Client: The target is a WYL domain-containing protein from Halobacillus.

Target sequence: MIKLLNRASKTKRSLGMMYIDENGNVTQRKIRVVEVRVNHVLAYCYNRKQVRSFKKDGVLSVYPYKERTGVAVNG

Starting minibinder: SMSEEELYERARELLRSRSPEAVREFAREMGIPPEQFLQAVRIAPEQIDDEEEAVRTLLRVFKKLARRRN

Folding the sequences together gives this model.
Amino acid sequence: MIKLLNRASKTKRSLGMMYIDENGNVTQRKIRVVEVRVNHVLAYCYNRKQVRSFKKDGVLSVYPYKERTGVAVNG
Amino acid sequence: SMSEEELYERARELLRSRSPEAVREFAREMGIPPEQFLQAVRIAPEQIDDEEEAVRTLLRVFKKLARRRN
């Protein structure tokens, strides 16, 4: 997981991420990692169209992003 | 307490069945929010190719939701 975050930061590739927020809401997000810090990941979130700070403790899984042809993203 | 191995196998069964009612029943039994856990069960198999990684992801969700119970 962290190795993929670091690799994606260096290659500037998009990732899919499952994330759980402080309220327990589980979401899937498309991100581009800006910086991997000690306790959080700074990443551009395509769903919110802004750079966000994600707590590493909330990162459930990361994987290479798969483009879904013709699928609308609600977000 | 429920063993880690038993929890792992239950999560695998839920992932494979994808039965919303089975997932909700399990969540209620375990005292975690049913709809939040169900959301994870729906997302994980769609996004994660490796079944074992998907199961591990469900366990992470379970543990975080369980930690929030009190």

Consultant: Every structure and binding effect here is a computer prediction, not a measurement.

Client: What does Glu46→Gln do in the binder's third helix?

Consultant: Predicted affinity is about the same, so the starting design stays. Glu46 has no steady contact with the target, and Gln only grazes target Arg68. The charge seems to matter little here.

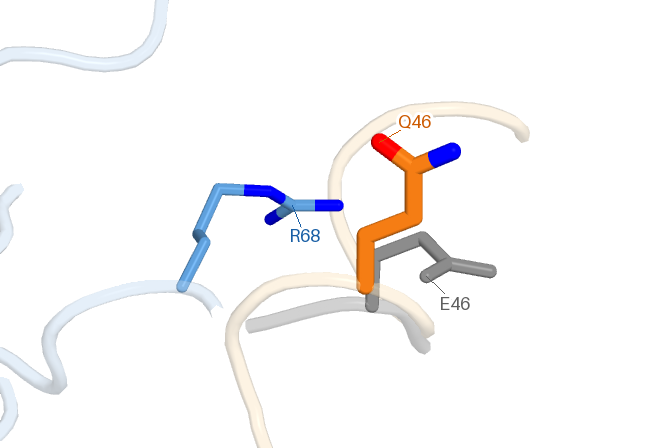
Glu46→Gln near target Arg68, with the old side chain gray, the new one orange and target residues blue. Dashes in these pictures mark polar contacts in a single prediction; a bond that most other predictions lack is treated as absent in the text.

Client: And Val61→Ala, in helix 4?

Consultant: This design is predicted to bind more tightly and becomes the best so far. Ala rests against target Leu60 just as Val does, while binder Thr57 gains a hydrogen bond to target Ser61. The smaller side chain may let the helix settle more comfortably against that strand.

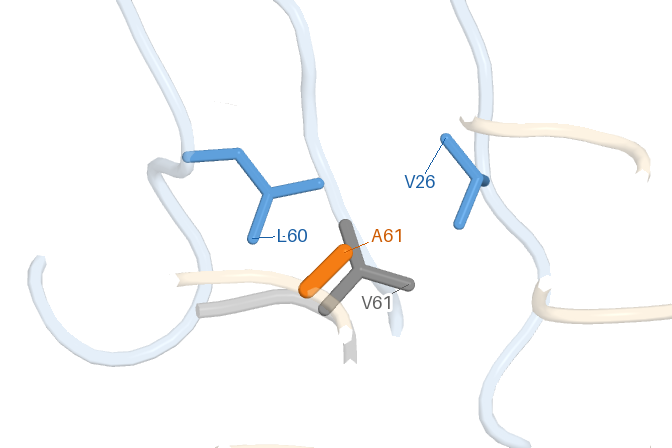
Val61→Ala with target Val26 and Leu60.

Client: With Ala61 in place, what about Gln36→His in helix 3?

Consultant: The calculation has no real preference, and the edit is not kept. Both residues lie against target Gly24. Gln hydrogen-bonds to the target backbone at Asn23 and His does so at Gly24, apparently an even trade.

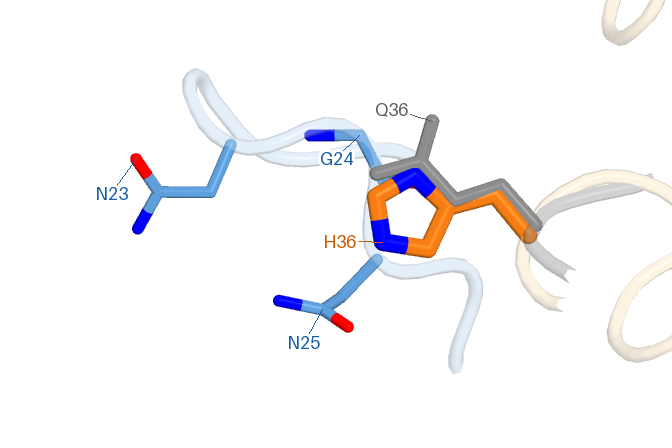
Gln36→His with target Asn23, Gly24 and Asn25.

Client: Suppose Gln36→Asp, Gln47→Ile, Arg67→Lys and Arg68→Glu come together?

Consultant: They are strongly disfavored and are dropped. No reliable binding arrangement emerges, so the new contacts are unknown. Beforehand, binder Gln36 and Arg68 hydrogen-bond to the target backbone at Asn23 and Glu22, Gln47 lies against target Gln28 and Tyr63, and Arg67 has no steady partner. Placing acids near target Glu22 could cause repulsion, but no single edit can be blamed.

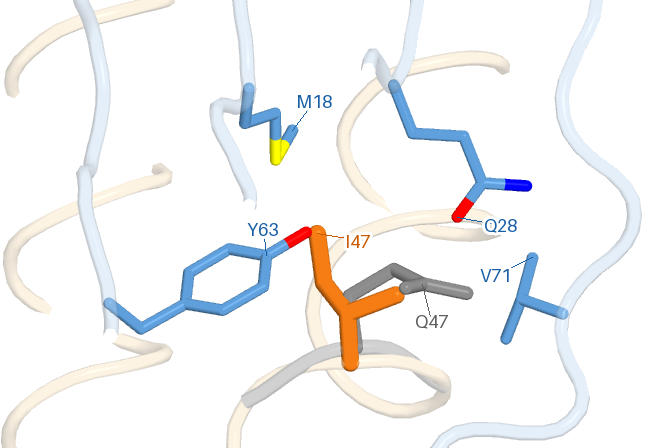
Gln47→Ile with target Met18, Gln28, Tyr63 and Val71.

Client: How does Glu53→Asp fare in helix 4?

Consultant: It is expected to make little difference and is set aside. Glu only brushes target Ser61, so the shorter Asp has little to lose. Binder Arg60 picks up contact with target Met1, to no evident benefit.

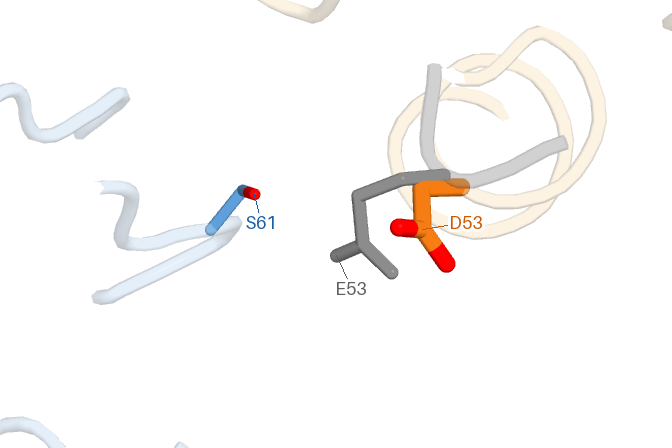
Glu53→Asp with target Ser61.

Client: What about Thr57→Trp, a turn further along?

Consultant: Predicted affinity is far lower, so Thr stays. It fits against target Met18, Leu60 and Ser61, whereas Trp lies against Tyr63, with a backbone hydrogen bond to Ser61. The binder shifts, and its Ala40 and Ala44 lose target Val26 and Met18. The large ring probably has too little room.

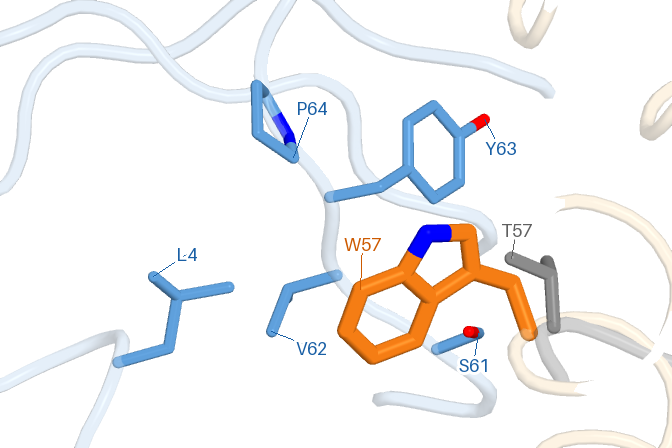
Thr57→Trp with target Leu4, Ser61, Val62, Tyr63 and Pro64, the old binder laid onto the new pose.

Client: Take Ala40→Gly, Gln47→Glu, Thr57→Val and Arg60→Asn together.

Consultant: That set is expected to hurt badly and is discarded. The model cannot place the binder with confidence. All four original residues touch the target: Ala40 at Val26, Gln47 at Gln28 and Tyr63, Thr57 around Ser61, and Arg60 at Leu60. Gly may loosen helix 3, and Val lacks Thr's hydrogen-bonding hydroxyl, but the effects cannot be separated.

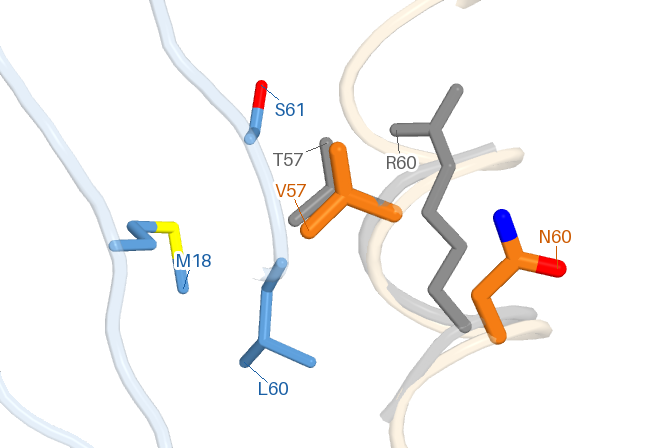
Thr57→Val and Arg60→Asn with target Met18, Leu60 and Ser61, the variant laid onto the earlier design's pose.

Client: And Gln36→His, Pro45→Val, Gln47→Glu and Thr57→Ala?

Consultant: Predicted affinity is higher, and all four enter the best design so far. Binder Glu47 keeps Gln's contacts and adds a salt bridge to target Arg68. His36 still touches target Gly24 but lacks Gln's hydrogen bond, and Ala57 retains only target Met18. Position 45 has no steady contact either way, though replacing Pro may steady the helix. The salt bridge is a plausible contributor, but the credit belongs to the set.

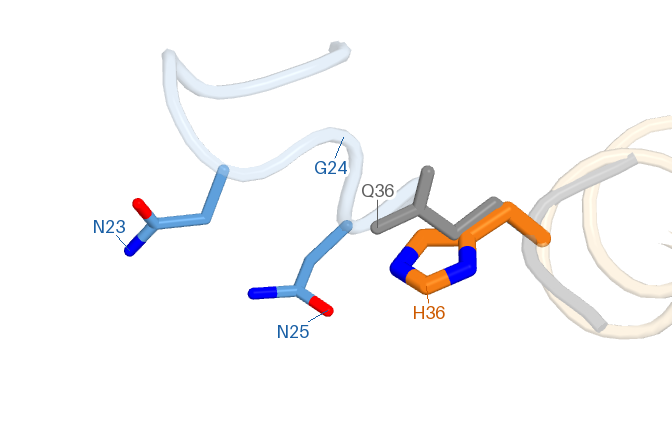
Gln36→His with target Asn23, Gly24 and Asn25.

Client: On that design, what does Glu46→Arg do?

Consultant: Predicted binding hardly moves, so Glu remains. Either residue hydrogen-bonds to target Lys66 through its own backbone, which likely explains why even a charge reversal is tolerated.

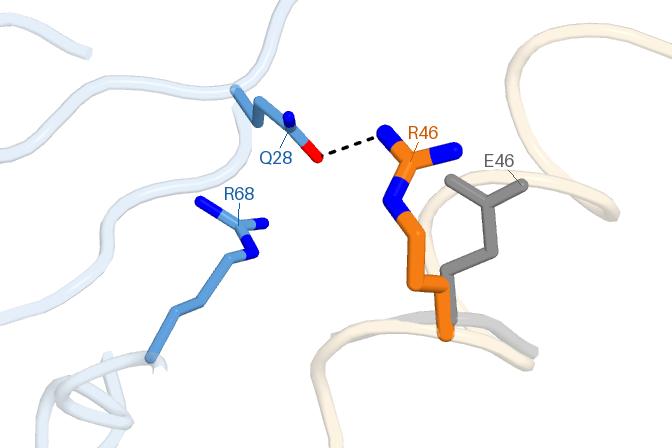
Glu46→Arg with target Gln28 and Arg68.

Client: What about His36→Gln, Arg60→Tyr, Ala61→Tyr and Arg68→Tyr?

Consultant: This design is predicted to bind much more weakly and is not kept. Gln36 adds a hydrogen bond to target Asn25, and Tyr68 preserves one to the target's Glu22 backbone. Tyr60 loses Arg's hydrogen bond to the target's Leu60 backbone. Tyr61 reaches beyond Leu60 to target Ile20 and Val26, while binder Ala57 and Leu65 lose target Met18 and Ile20. The added rings may crowd helix 4, though none is isolated as the cause.

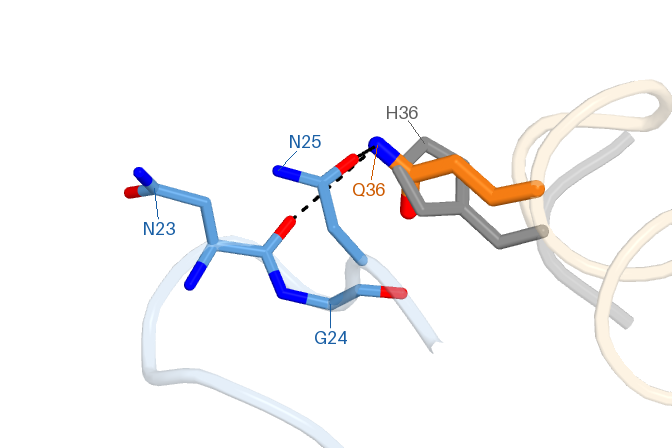
His36→Gln with target Asn23, Gly24 and Asn25.

Client: And Asp49→Pro, in the loop between helices 3 and 4?

Consultant: The calculation rates it about even, and Asp stays. Pro gives up a salt bridge to target Lys66 and only skims target Tyr63. That charge pair seems dispensable, perhaps because water competes for it.

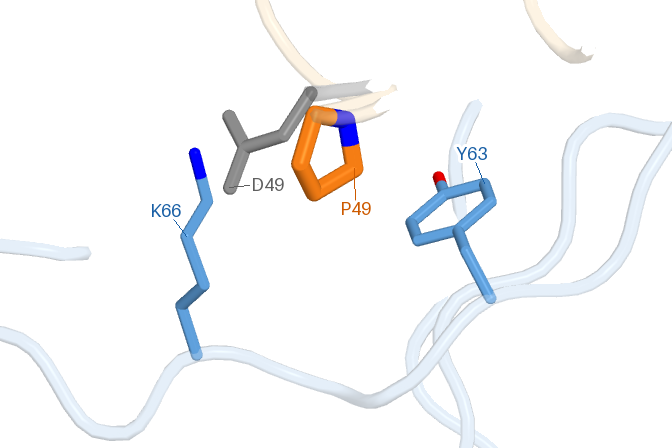
Asp49→Pro with target Tyr63 and Lys66.

Client: How does Ile43→Glu do in helix 3?

Consultant: It is expected to hurt, so Ile is retained. Ile spans target Met18, Val26, Thr27 and Gln28, while Glu reaches only the first two. Binder Lys64 gains a salt bridge to target Glu22, but that presumably cannot repay the cost of pressing a charge against a greasy patch.

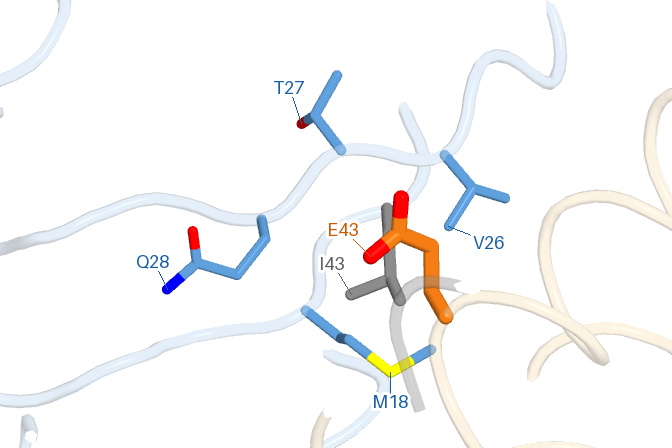
Ile43→Glu with target Met18, Val26, Thr27 and Gln28.

Client: What about Tyr8→Phe, in helix 1?

Consultant: Predicted affinity is essentially unchanged, and the edit is left out. Neither ring has a steady target contact, so the lost hydroxyl has no partner there.

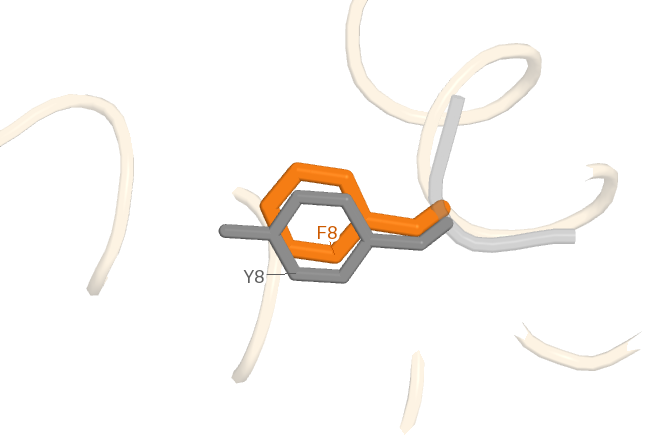
Tyr8→Phe, with no target residue close enough to draw.

Client: And Asp50→Gly, in the loop after helix 3?

Consultant: The calculation favors it, making this the best design so far. Neither residue has a steady target contact, but the binder shifts. Its His36 gains target Ile20 and Val26, plus a hydrogen bond to the Gly24 backbone. Binder Ala40 and Ile43 lose target Val26, and Glu47 leaves target Tyr63. Gly's backbone freedom may allow the helices to reseat.

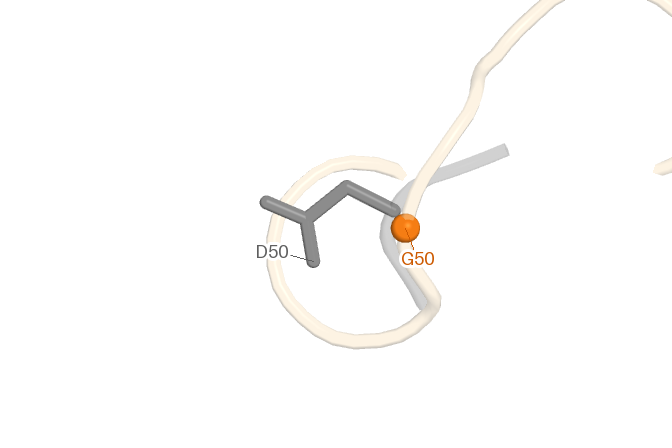
Asp50→Gly, the old binder laid onto the new pose, with no target residue close enough to draw.

Client: With Gly50 carried forward, what does Gln39→Ala do?

Consultant: It is expected neither to help nor to hurt, and Gln stays. Both touch target Val26, suggesting that the amide in this helix 3 side chain adds little.

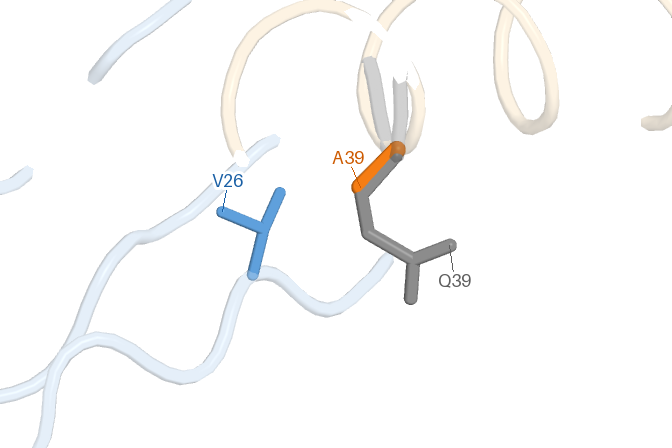
Gln39→Ala with target Val26.

Client: What about Lys63→Leu, in helix 4?

Consultant: The design is predicted to bind more weakly, so Lys remains. Neither residue steadily touches the target, yet the pose moves. Binder His36 gives up target Ile20, Val26 and the Gly24 hydrogen bond for a bond to Asn25, while binder Ala40 and Ile43 return to Val26. This largely undoes the shift seen with Gly50, though the contacts do not reveal why.

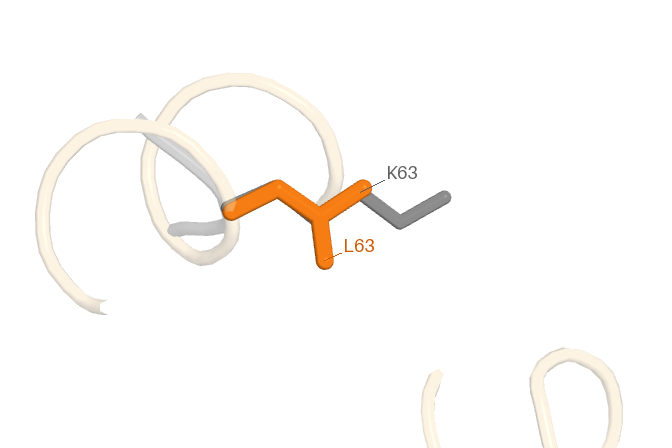
Lys63→Leu, the old binder laid onto the new pose, with no target residue close enough to draw.

Client: And Ala44→Gly, Ile48→Val, Glu53→Asp and Ala61→Val together?

Consultant: Predicted affinity falls sharply, and the set is rejected. Gly44 loses a faint touch on target Met18, which Val48 now reaches alongside Tyr63. Asp53 trades target Pro64 for a graze of Ser61, and Val61 adds target Val26 to Leu60. The binder shifts, pulling its His36 off target Ile20 and Val26. Extra bulk at 61 may contribute, consistent with the earlier preference for Ala, but the edits are not separated here.

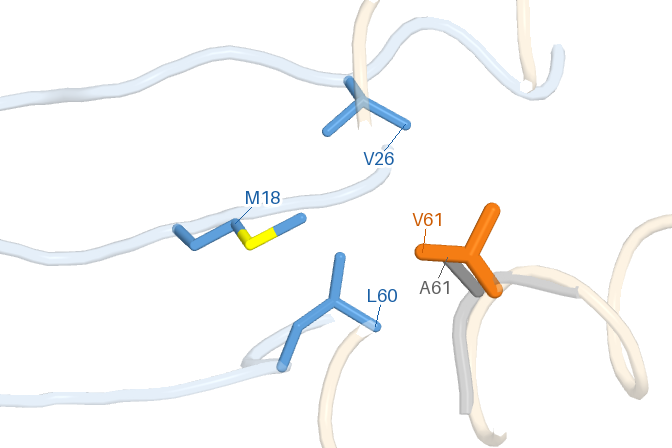
Ala61→Val with target Met18, Val26 and Leu60, the old binder laid onto the new pose.

Client: Which design is best overall?

Consultant: The one carrying Gln36→His, Pro45→Val, Gln47→Glu, Asp50→Gly, Thr57→Ala and Val61→Ala. It is predicted to bind far more tightly than the start, with a confidently modelled interface.

Final sequence: SMSEEELYERARELLRSRSPEAVREFAREMGIPPEHFLQAVRIAVEEIDGEEEAVRALLRAFKKLARRRN

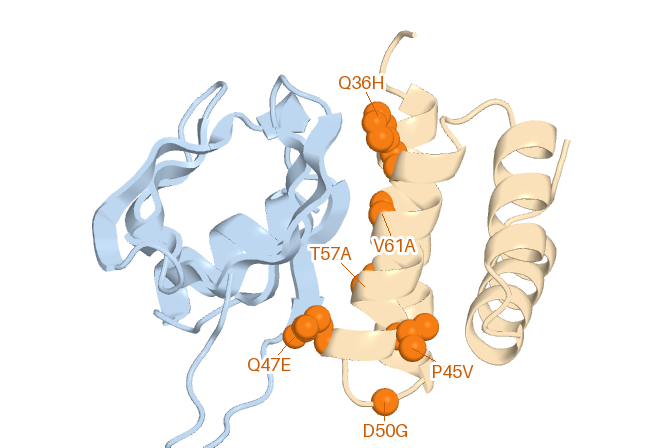
The final complex, target pale blue and binder pale orange, with side chains that differ from the start as orange spheres.

Client: So what does this target want from a binder?

Consultant: The predictions favor two helices lying close against its strands. On binder helix 3, a hydrophobic residue such as Ile43 suits the patch around target Met18. His36 offers both a ring for target Ile20 and Val26 and a hydrogen bond to the Gly24 backbone, although it shows no advantage when introduced alone.

On helix 4, small residues at 57 and 61 are favored, with their backbones hydrogen-bonding to target Ser61 and Leu60. Long, basic side chains sit alongside in the final model: binder Arg60 and Lys64 bond to the target backbone, and binder Arg68 pairs with target Asp57. In the connecting loop, Ile48 covers target Tyr63 and flexible Gly is preferred at 50.

Binder positions 8, 39, 46 and 49 tolerate the substitutions tried. The predictions argue against an acid at 43, bulk at 57 or 61, and Leu at 63, even though that position makes no steady contact with the target.